Q: A phenylalanine sits on a helix of HigA, a bacterial antitoxin, between charged side chains. That is our target site, and the binder is a nanobody.

Target: MAPVSHPGRLLKRELAARKLSANRLALDIGVPSGRITDILNGRRSITADTAVRLGRYFGNAPQFWLDLQSQYDIAVIERDKGAEIDRQVRPADAA

Starting nanobody: EVQLVESGGGLVQAGGSLRLSCVASGIIISSHVMAWYRQPPGNERDWVATILPKGPHAADSVKGRFTVSRDNAKNTLYLQMNSLEPEDTATYYCWDVNNDIWGQGTLVTVSS

Predicted structure:
């Protein structure tokens, strides 16, 4: 079973590479520091608002951060509930 | 043991191309978030590109010139670098974000 990667891990690496604190990032993108620390610790999802702010700051597309979040959310559900969902969901009949 | 091994670095003239490889052993990377970072001499490590199962993303500074891809059959991550500039000189690292494992890096030197 592959480990699941929260977007906060990649954000944590970016901060380390730039020698930025969570508080400095929060100030620089205009959000409360608790939002950033919660994302870094895997307790909070990256929203569109945060994704746009991070994209402007780091020079990447906001969709990058949202894709990371979407991949994480799906992976968690597959890991935790995939078998249950397979039992409960009947695939649609195309014809 | 789990390892990521980069290769393909070297000396190239400005305008040239290189393809970097990162071969994974001990793990399967096909569904992982994988990334390339680079560290220019005397500078901080910078993000270059990331590939998700959904597809690749690249930094604005390399967009259109660098392409990240993977070959799941070979358990290998690639970075195709075109139109190289002296500013691209750096040690390039691959990173398995899921496992938090880095390779040891491969040096790329772009001469003018």
């Amino acid at each position: 079973m592959a480990p699941v990667s929260h977007p906060g891990r990649l954000l944590k690496r970016e901060l380390a590479a730039r020698k930025l604190s969570a508080n400095r990032l929060a100030l620089d993108i205009g959000v409360p520091s608790g939002r950033i620390t919660d994302i870094l610790n895997g307790r909070r999802s990256i929203t569109a608002d945060t994704a746009v702010r991070l994209g402007r700051y780091f020079g990447n597309a906001p969709q990058f951060w949202l894709d990371l979040q979407s991949q994480y959310d799906i992976a968690v559900i597959e890991r935790d509930k995939g078998a249950e969902i397979d039992r409960q969901v009947r695939p649609a009949d195309a014809a | 043991e789990v390892q990521l091994v980069e290769s393909g670095g070297g000396l190239v003239q400005a305008g040239g191309s290189l393809r970097l490889s990162c071969v994974a052993s001990g793990i399967i990377i096909s569904s992982h978030v994988m990334a390339w970072y680079r560290q220019p001499p005397g500078n901080e490590r910078d993000w270059v590109a990331t590939i998700l199962p959904k597809g690749p993303h690249a930094a604005d500074s390399v967009k259109g010139r660098f392409t990240v891809s993977r070959d799941n059959a070979k358990n290998t991550l690639y970075l195709q670098m075109n139109s190289l500039e002296p500013e691209d000189t750096a040690t390039y690292y691959c990173w398995d974000v899921n496992n938090d494992i880095w390779g040891q890096g491969t040096l790329v030197t772009v001469s003018s």

What kind of evidence do we have?

A: Every structure and binding effect here is computed rather than measured. Numbering runs sequentially along each chain, without antibody conventions. Replacements are always in the nanobody, and each variant is compared with the baseline, the best design so far.

Q: Trp95 in CDR3 lies against the target's Arg9, Leu10 and Arg13. What does Trp95Asp do?

A: It is expected to hurt, and no reliable binding arrangement emerges. Despite the nearby positive charges, a small carboxylate probably cannot replace a broad ring covering leucine and the arginine stems.

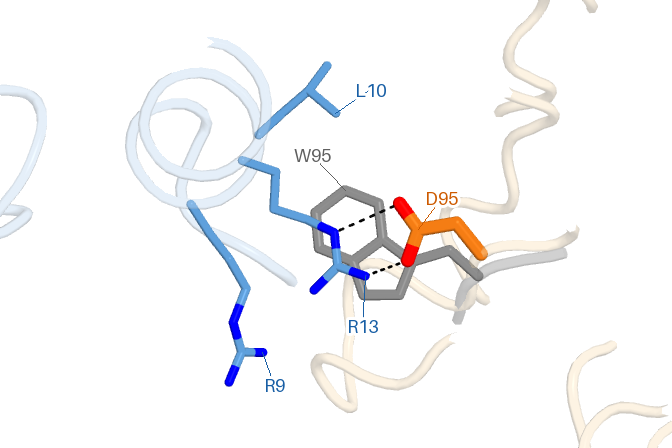
Trp95Asp beside Arg9, Leu10 and Arg13, with the old side chain gray, the new one orange and target residues blue. Each close-up shows one of several predicted models, with close polar atoms joined by dashes; the discussion ignores those that don't recur across predictions.

Q: And Ile29Phe/His32Asn/Thr50Val? In CDR1, Ile29 has no stable contact and His32 grazes the target's Ala2. Thr50 in CDR2 touches its Phe64.

A: Predicted binding is about unchanged. Phe29 finds no steady partner, Asn32 still grazes Ala2, and valine, shaped much like threonine, keeps the Phe64 contact.

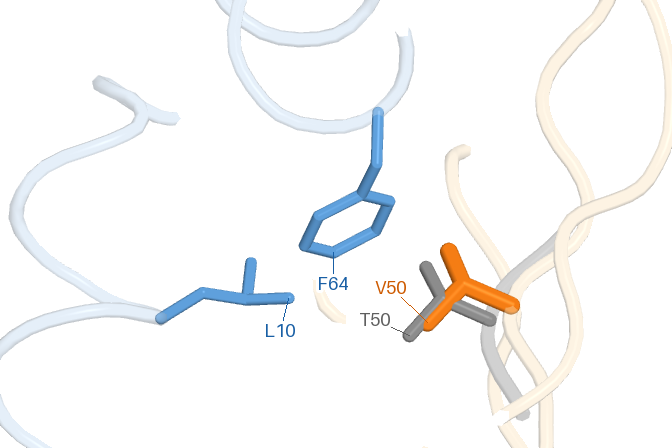
Thr50Val near the target's Leu10 and Phe64.

Q: In CDR3, Asn98 hydrogen-bonds to the target's Pro3 backbone and, through its own backbone, to Arg9. Asn99 brushes both. How does Asn98Trp/Asn99Lys fare?

A: The pair is expected to hurt, leaving the placement uncertain. Losing the Asn98 amide or bringing lysine near Arg9 could be responsible.

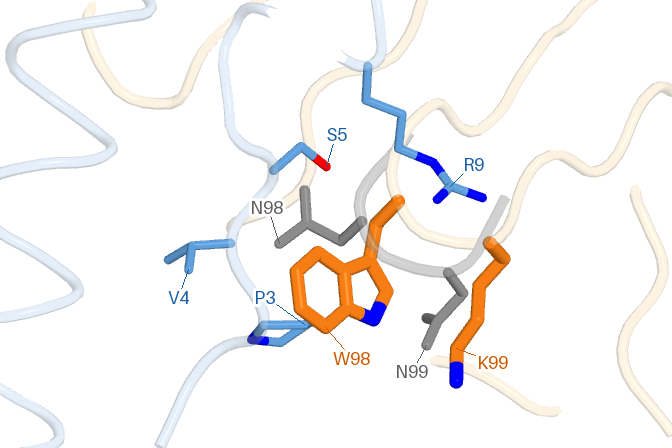
Asn98Trp/Asn99Lys by the target's Pro3, Val4, Ser5 and Arg9.

Q: Thr50 and His57 in CDR2 both touch the target's Phe64, and His57 hydrogen-bonds to its Asp67. What about Thr50Val/His57Tyr?

A: Little difference is expected. Both Phe64 contacts persist, and tyrosine preserves the hydrogen bond while also leaning on Asp67, so it seems to fill histidine's role.

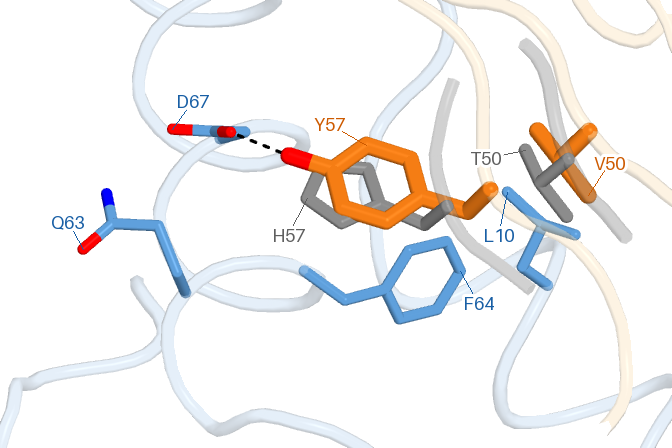
Thr50Val/His57Tyr with the target's Phe64 and Asp67.

Q: Pro53Gly/Trp95Tyr changes the CDR2 proline against the target's Gln71 and the ring over its Arg9, Leu10 and Arg13. What happens?

A: This is expected to hurt, and the model cannot place the nanobody with confidence. Glycine may loosen the loop, or tyrosine may cover too little surface.

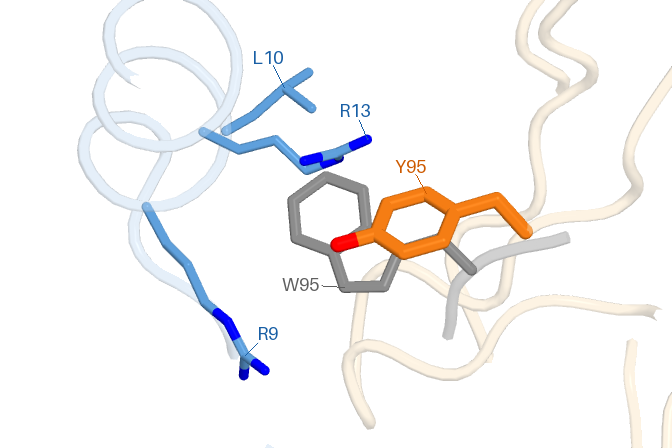
Trp95Tyr facing the target's Arg9, Leu10 and Arg13.

Q: Asn99 only skims the target's Pro3 and Arg9. Does Asn99Leu matter?

A: It is predicted to be roughly neutral. Leucine settles against Pro3, but this peripheral contact apparently adds little.

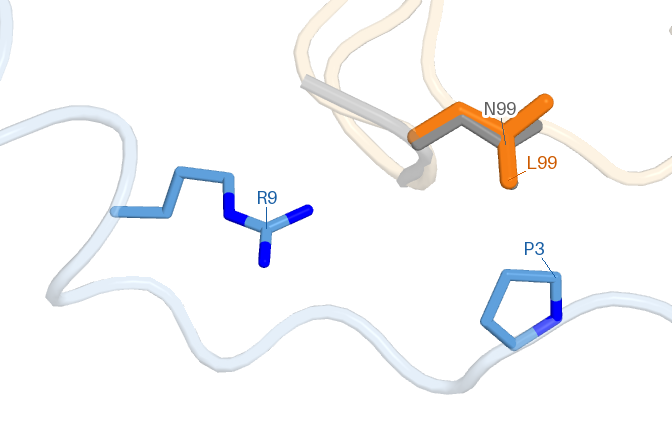
Asn99Leu near the target's Pro3 and Arg9.

Q: What of Ile29Phe/His32Asn/Pro53Ile? Ile29 lacks a partner, His32 grazes the target's Ala2, and Pro53 rests on its Gln71.

A: Together they are expected to help, and this becomes the baseline. Phe29 now covers the target's Met1, Ala2 and Pro3. Ile53 touches Gln71, and the backbones of Ile53 and the nanobody's Ser31 hydrogen-bond to it. Isoleucine has the backbone NH that proline lacks, a plausible advantage, though it is not tested alone.

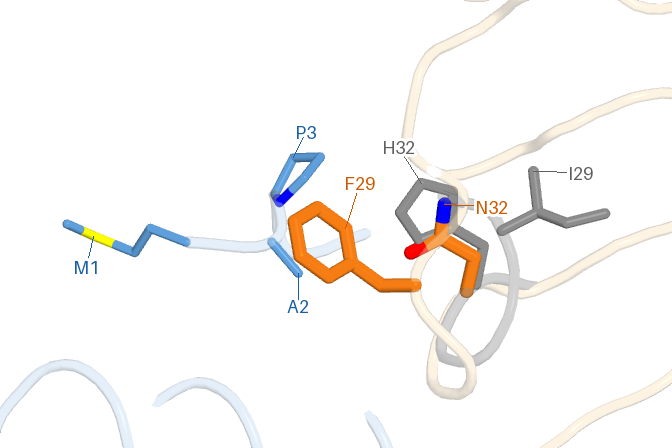
Ile29Phe/His32Asn beside the target's Met1, Ala2 and Pro3.

Q: Lys54 in CDR2 forms a salt bridge with the target's Asp67. How about Lys54Trp?

A: That replacement is expected to hurt. Tryptophan spreads over the target's Asp67, Gln71 and Ile74, but the added surface seemingly does not repay the lost charge pair.

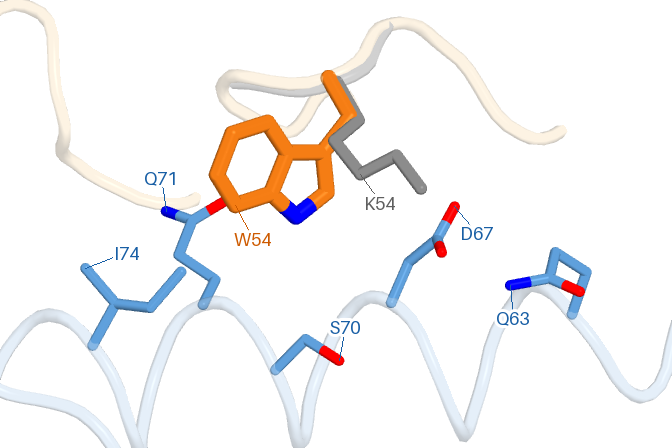
Lys54Trp along the target's Asp67, Gln71 and Ile74.

Q: Asn98 bonds to the target's Pro3 and Arg9. What does Asn98Phe do by itself?

A: It is expected to hurt badly, with no dependable complex. A phenyl ring cannot hydrogen-bond to the Pro3 backbone, and its bulk may also displace the loop.

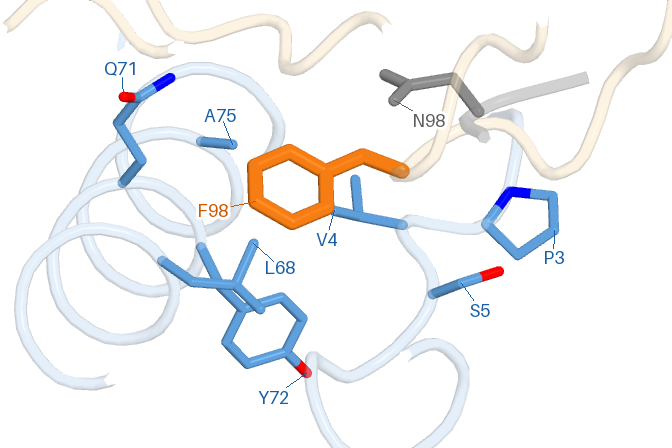
Asn98Phe near the target's Pro3, Val4 and Ser5.

Q: Leu52Ser/Asn98Asp alters that same asparagine and the CDR2 leucine lying on the target's Asp67 and Leu68. The result?

A: Expect it to hurt severely. No convincing arrangement remains. Serine offers little nonpolar surface, and aspartate cannot donate a hydrogen bond as asparagine does, so either could explain it.

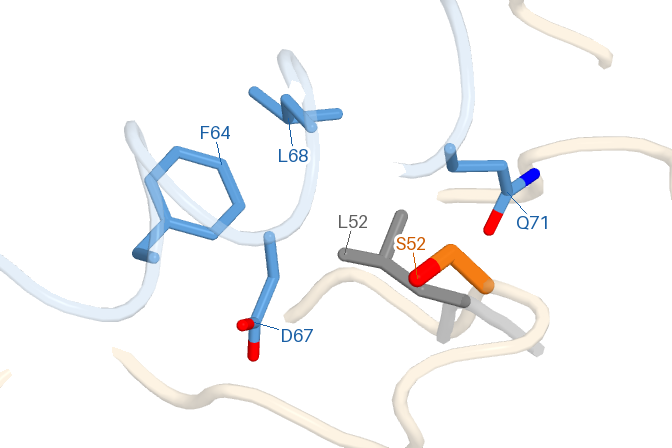
Leu52Ser overlaid on the baseline complex, near the target's Asp67 and Leu68.

Q: And Leu52Glu alone, at that contact with Asp67 and Leu68?

A: It too is expected to hurt greatly, and the binding position becomes unclear. Glutamate would put a negative charge beside the target's aspartate and take a hydrophobic partner from its leucine.

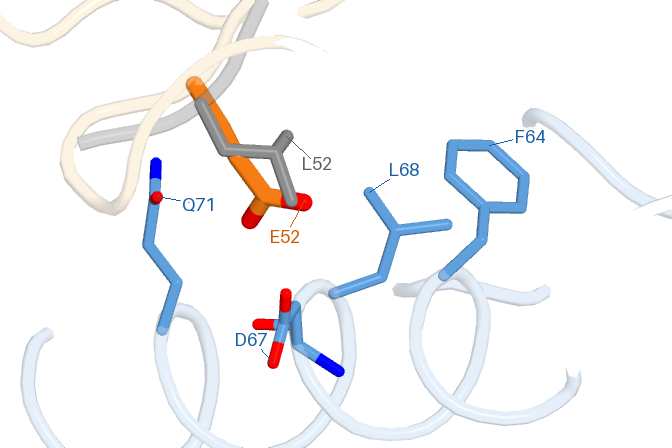
Leu52Glu overlaid on the baseline complex, near the target's Phe64, Asp67 and Leu68.

Q: What does Thr50Val/His57Tyr do on the present baseline, where both residues still touch the target's Phe64 and His57 bonds to its Asp67?

A: Here the pair is expected to help, and it is carried forward. Val50 and Tyr57 make the same contacts as in their earlier pairing, but Leu52 now reaches Phe64 too, while Phe29 slips off the target's Met1. The earlier replacements may let CDR2 close more snugly around Phe64, so the same change can fare differently in a new setting.

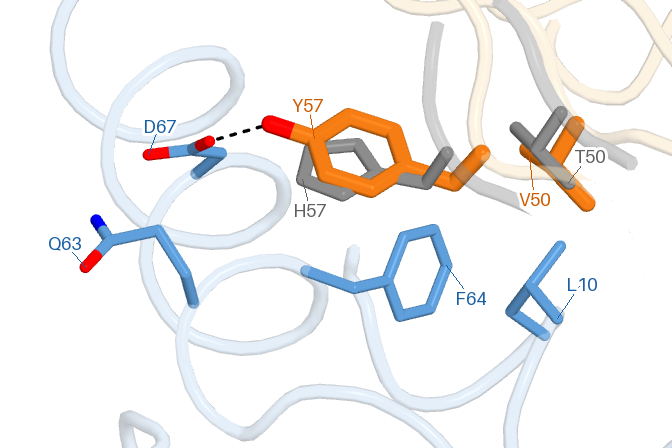
Thr50Val/His57Tyr around the target's Phe64 and Asp67.

Q: Val33 in CDR1 touches the target's Leu68, Val50 its Phe64, and Asp100 in CDR3 its Arg9. What about Val33Arg/Val50Glu/Asp100Gly?

A: The combination is expected to hurt heavily and yields no trustworthy placement. Pushing two charges against a hydrophobic patch is a likely cause, though losing the acid beside Arg9 may contribute.

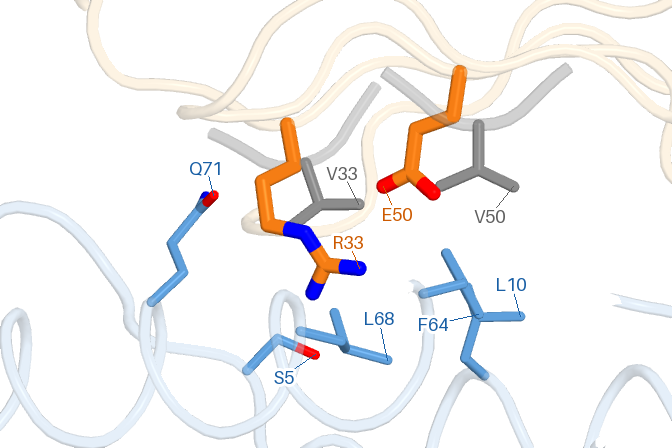
Val33Arg/Val50Glu overlaid on the baseline complex, near the target's Phe64 and Leu68.

Q: Leu52 and Tyr57 both contact the target's Phe64 and Asp67, and Leu52 also meets its Leu68. How does Leu52Gly/Tyr57Pro turn out?

A: It is expected to hurt a great deal, with no well-defined complex. Much of the cover over Phe64 would go, along with a hydrogen bond to Asp67, and the loop could change shape.

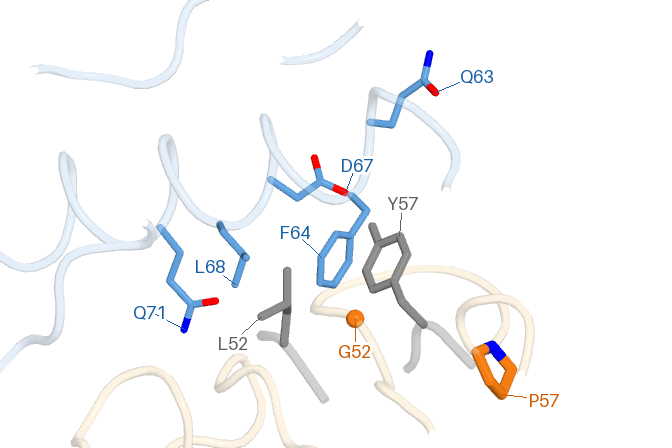
Leu52Gly/Tyr57Pro by the target's Phe64, Asp67 and Leu68.

Q: Ala58 in CDR2 makes no lasting contact with the target. What does Ala58Pro do?

A: It is expected to help and joins the baseline. Proline has no steady contact either, but the nanobody's framework Trp47 trades the target's Asn60 for Leu10. Proline may stiffen the neighbouring backbone, though the contacts leave the cause open.

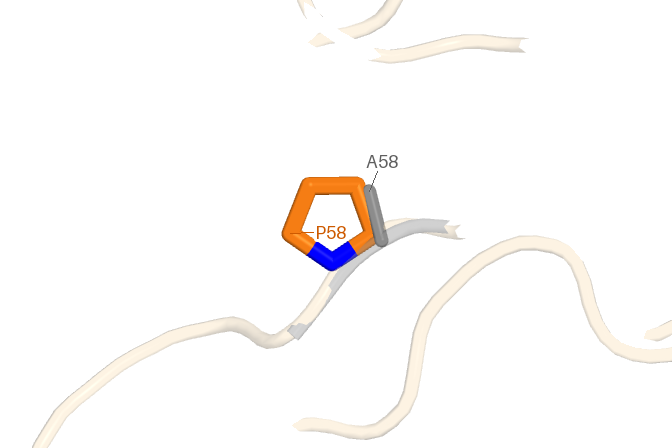
Ala58Pro, with no target residue close enough to be drawn.

Q: Val50Thr/Ile53Pro restores two starting residues. Val50 touches the target's Phe64, and Ile53 both touches and hydrogen-bonds to its Gln71. What follows?

A: Going back is expected to hurt substantially. Both positions keep their partners, but proline loses the backbone bond, and the nanobody's Trp47 leaves the target's Leu10 and Glu14 for Asn60. That suggests a shifted fit, without showing which replacement matters more.

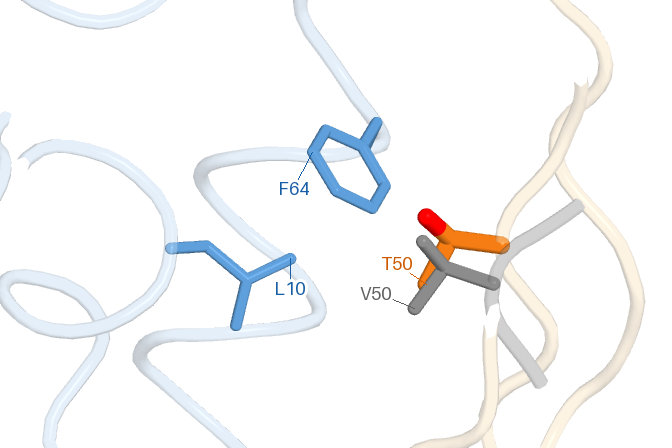
Val50Thr next to the target's Leu10 and Phe64.

Q: Phe29 currently lies on the target's Met1 and Ala2. And Phe29Tyr?

A: No real change is predicted, so phenylalanine stays. Tyrosine adds a hydrogen bond to the Met1 backbone and touches the target's Pro3, but such bonds may be worth little at an exposed chain end.

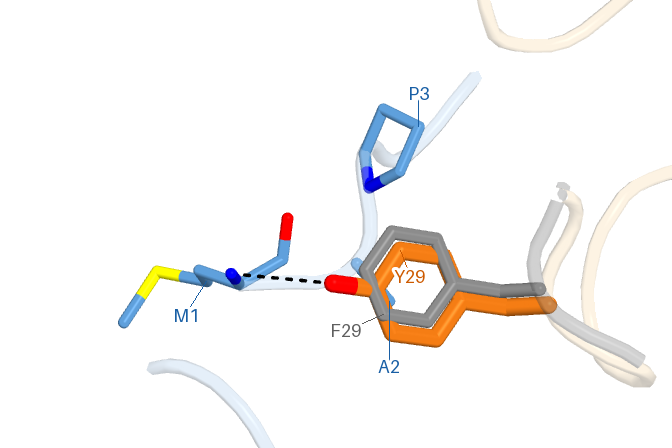
Phe29Tyr against the target's Met1, Ala2 and Pro3.

Q: Tyr57 lies against the target's Phe64 and Asp67 and hydrogen-bonds to the latter. What about Tyr57Gln?

A: It is expected to hurt sharply. Glutamine still touches Phe64 but loses Asp67, and the nanobody's Leu52 comes off Phe64. A new salt bridge from its Asp100 to the target's Arg9 does not compensate. A ring that can donate a hydrogen bond, as in histidine or tyrosine, seems to suit this spot.

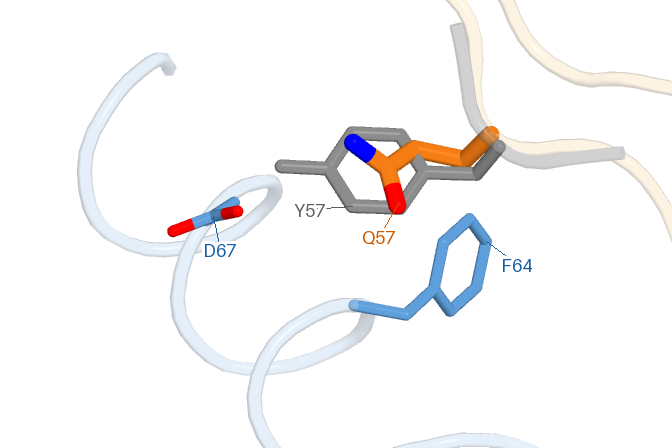
Tyr57Gln beside the target's Phe64 and Asp67.

Q: Which design comes out best?

A: The one carrying Ile29Phe/His32Asn/Thr50Val/Pro53Ile/His57Tyr/Ala58Pro. It is predicted to bind far better than the start, with moderate confidence in the modelled interface.

Final nanobody: EVQLVESGGGLVQAGGSLRLSCVASGIIFSSNVMAWYRQPPGNERDWVAVILIKGPYPADSVKGRFTVSRDNAKNTLYLQMNSLEPEDTATYYCWDVNNDIWGQGTLVTVSS

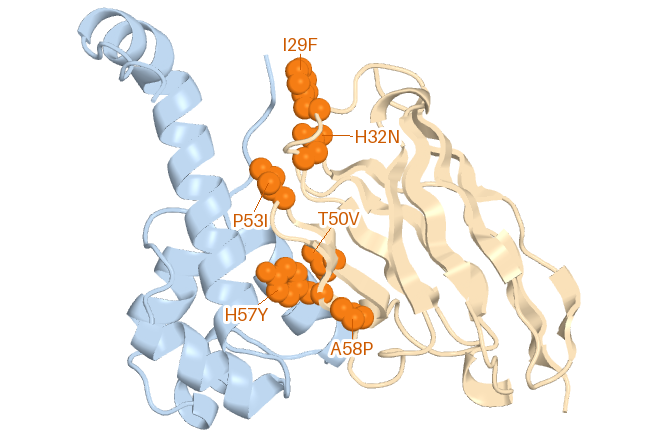
The final complex, with the target pale blue, the nanobody pale orange and side chains that differ from the start as orange spheres.

Q: So what does this target want from a binder?

A: The predictions favor a nonpolar cover for the target's Phe64 and Leu68, supplied by the nanobody's Val33, Trp47, Val50 and Leu52. Around it, the target's Asp67 suits a positive charge at binder position 54 and a hydrogen-bonding ring at 57, and its Gln71 appears to suit a free backbone NH at 53. Proline at 58 is favored without direct contact.

Across the site, they favor Trp95 over the target's Arg9, Leu10 and Arg13, and the small amide of Asn98 at its Pro3 backbone. Binder positions 29 and 99 tolerate some variation. They argue against charges on the hydrophobic patch, an acid at 95, bulky rings at 98, and giving up either polar bond to Asp67.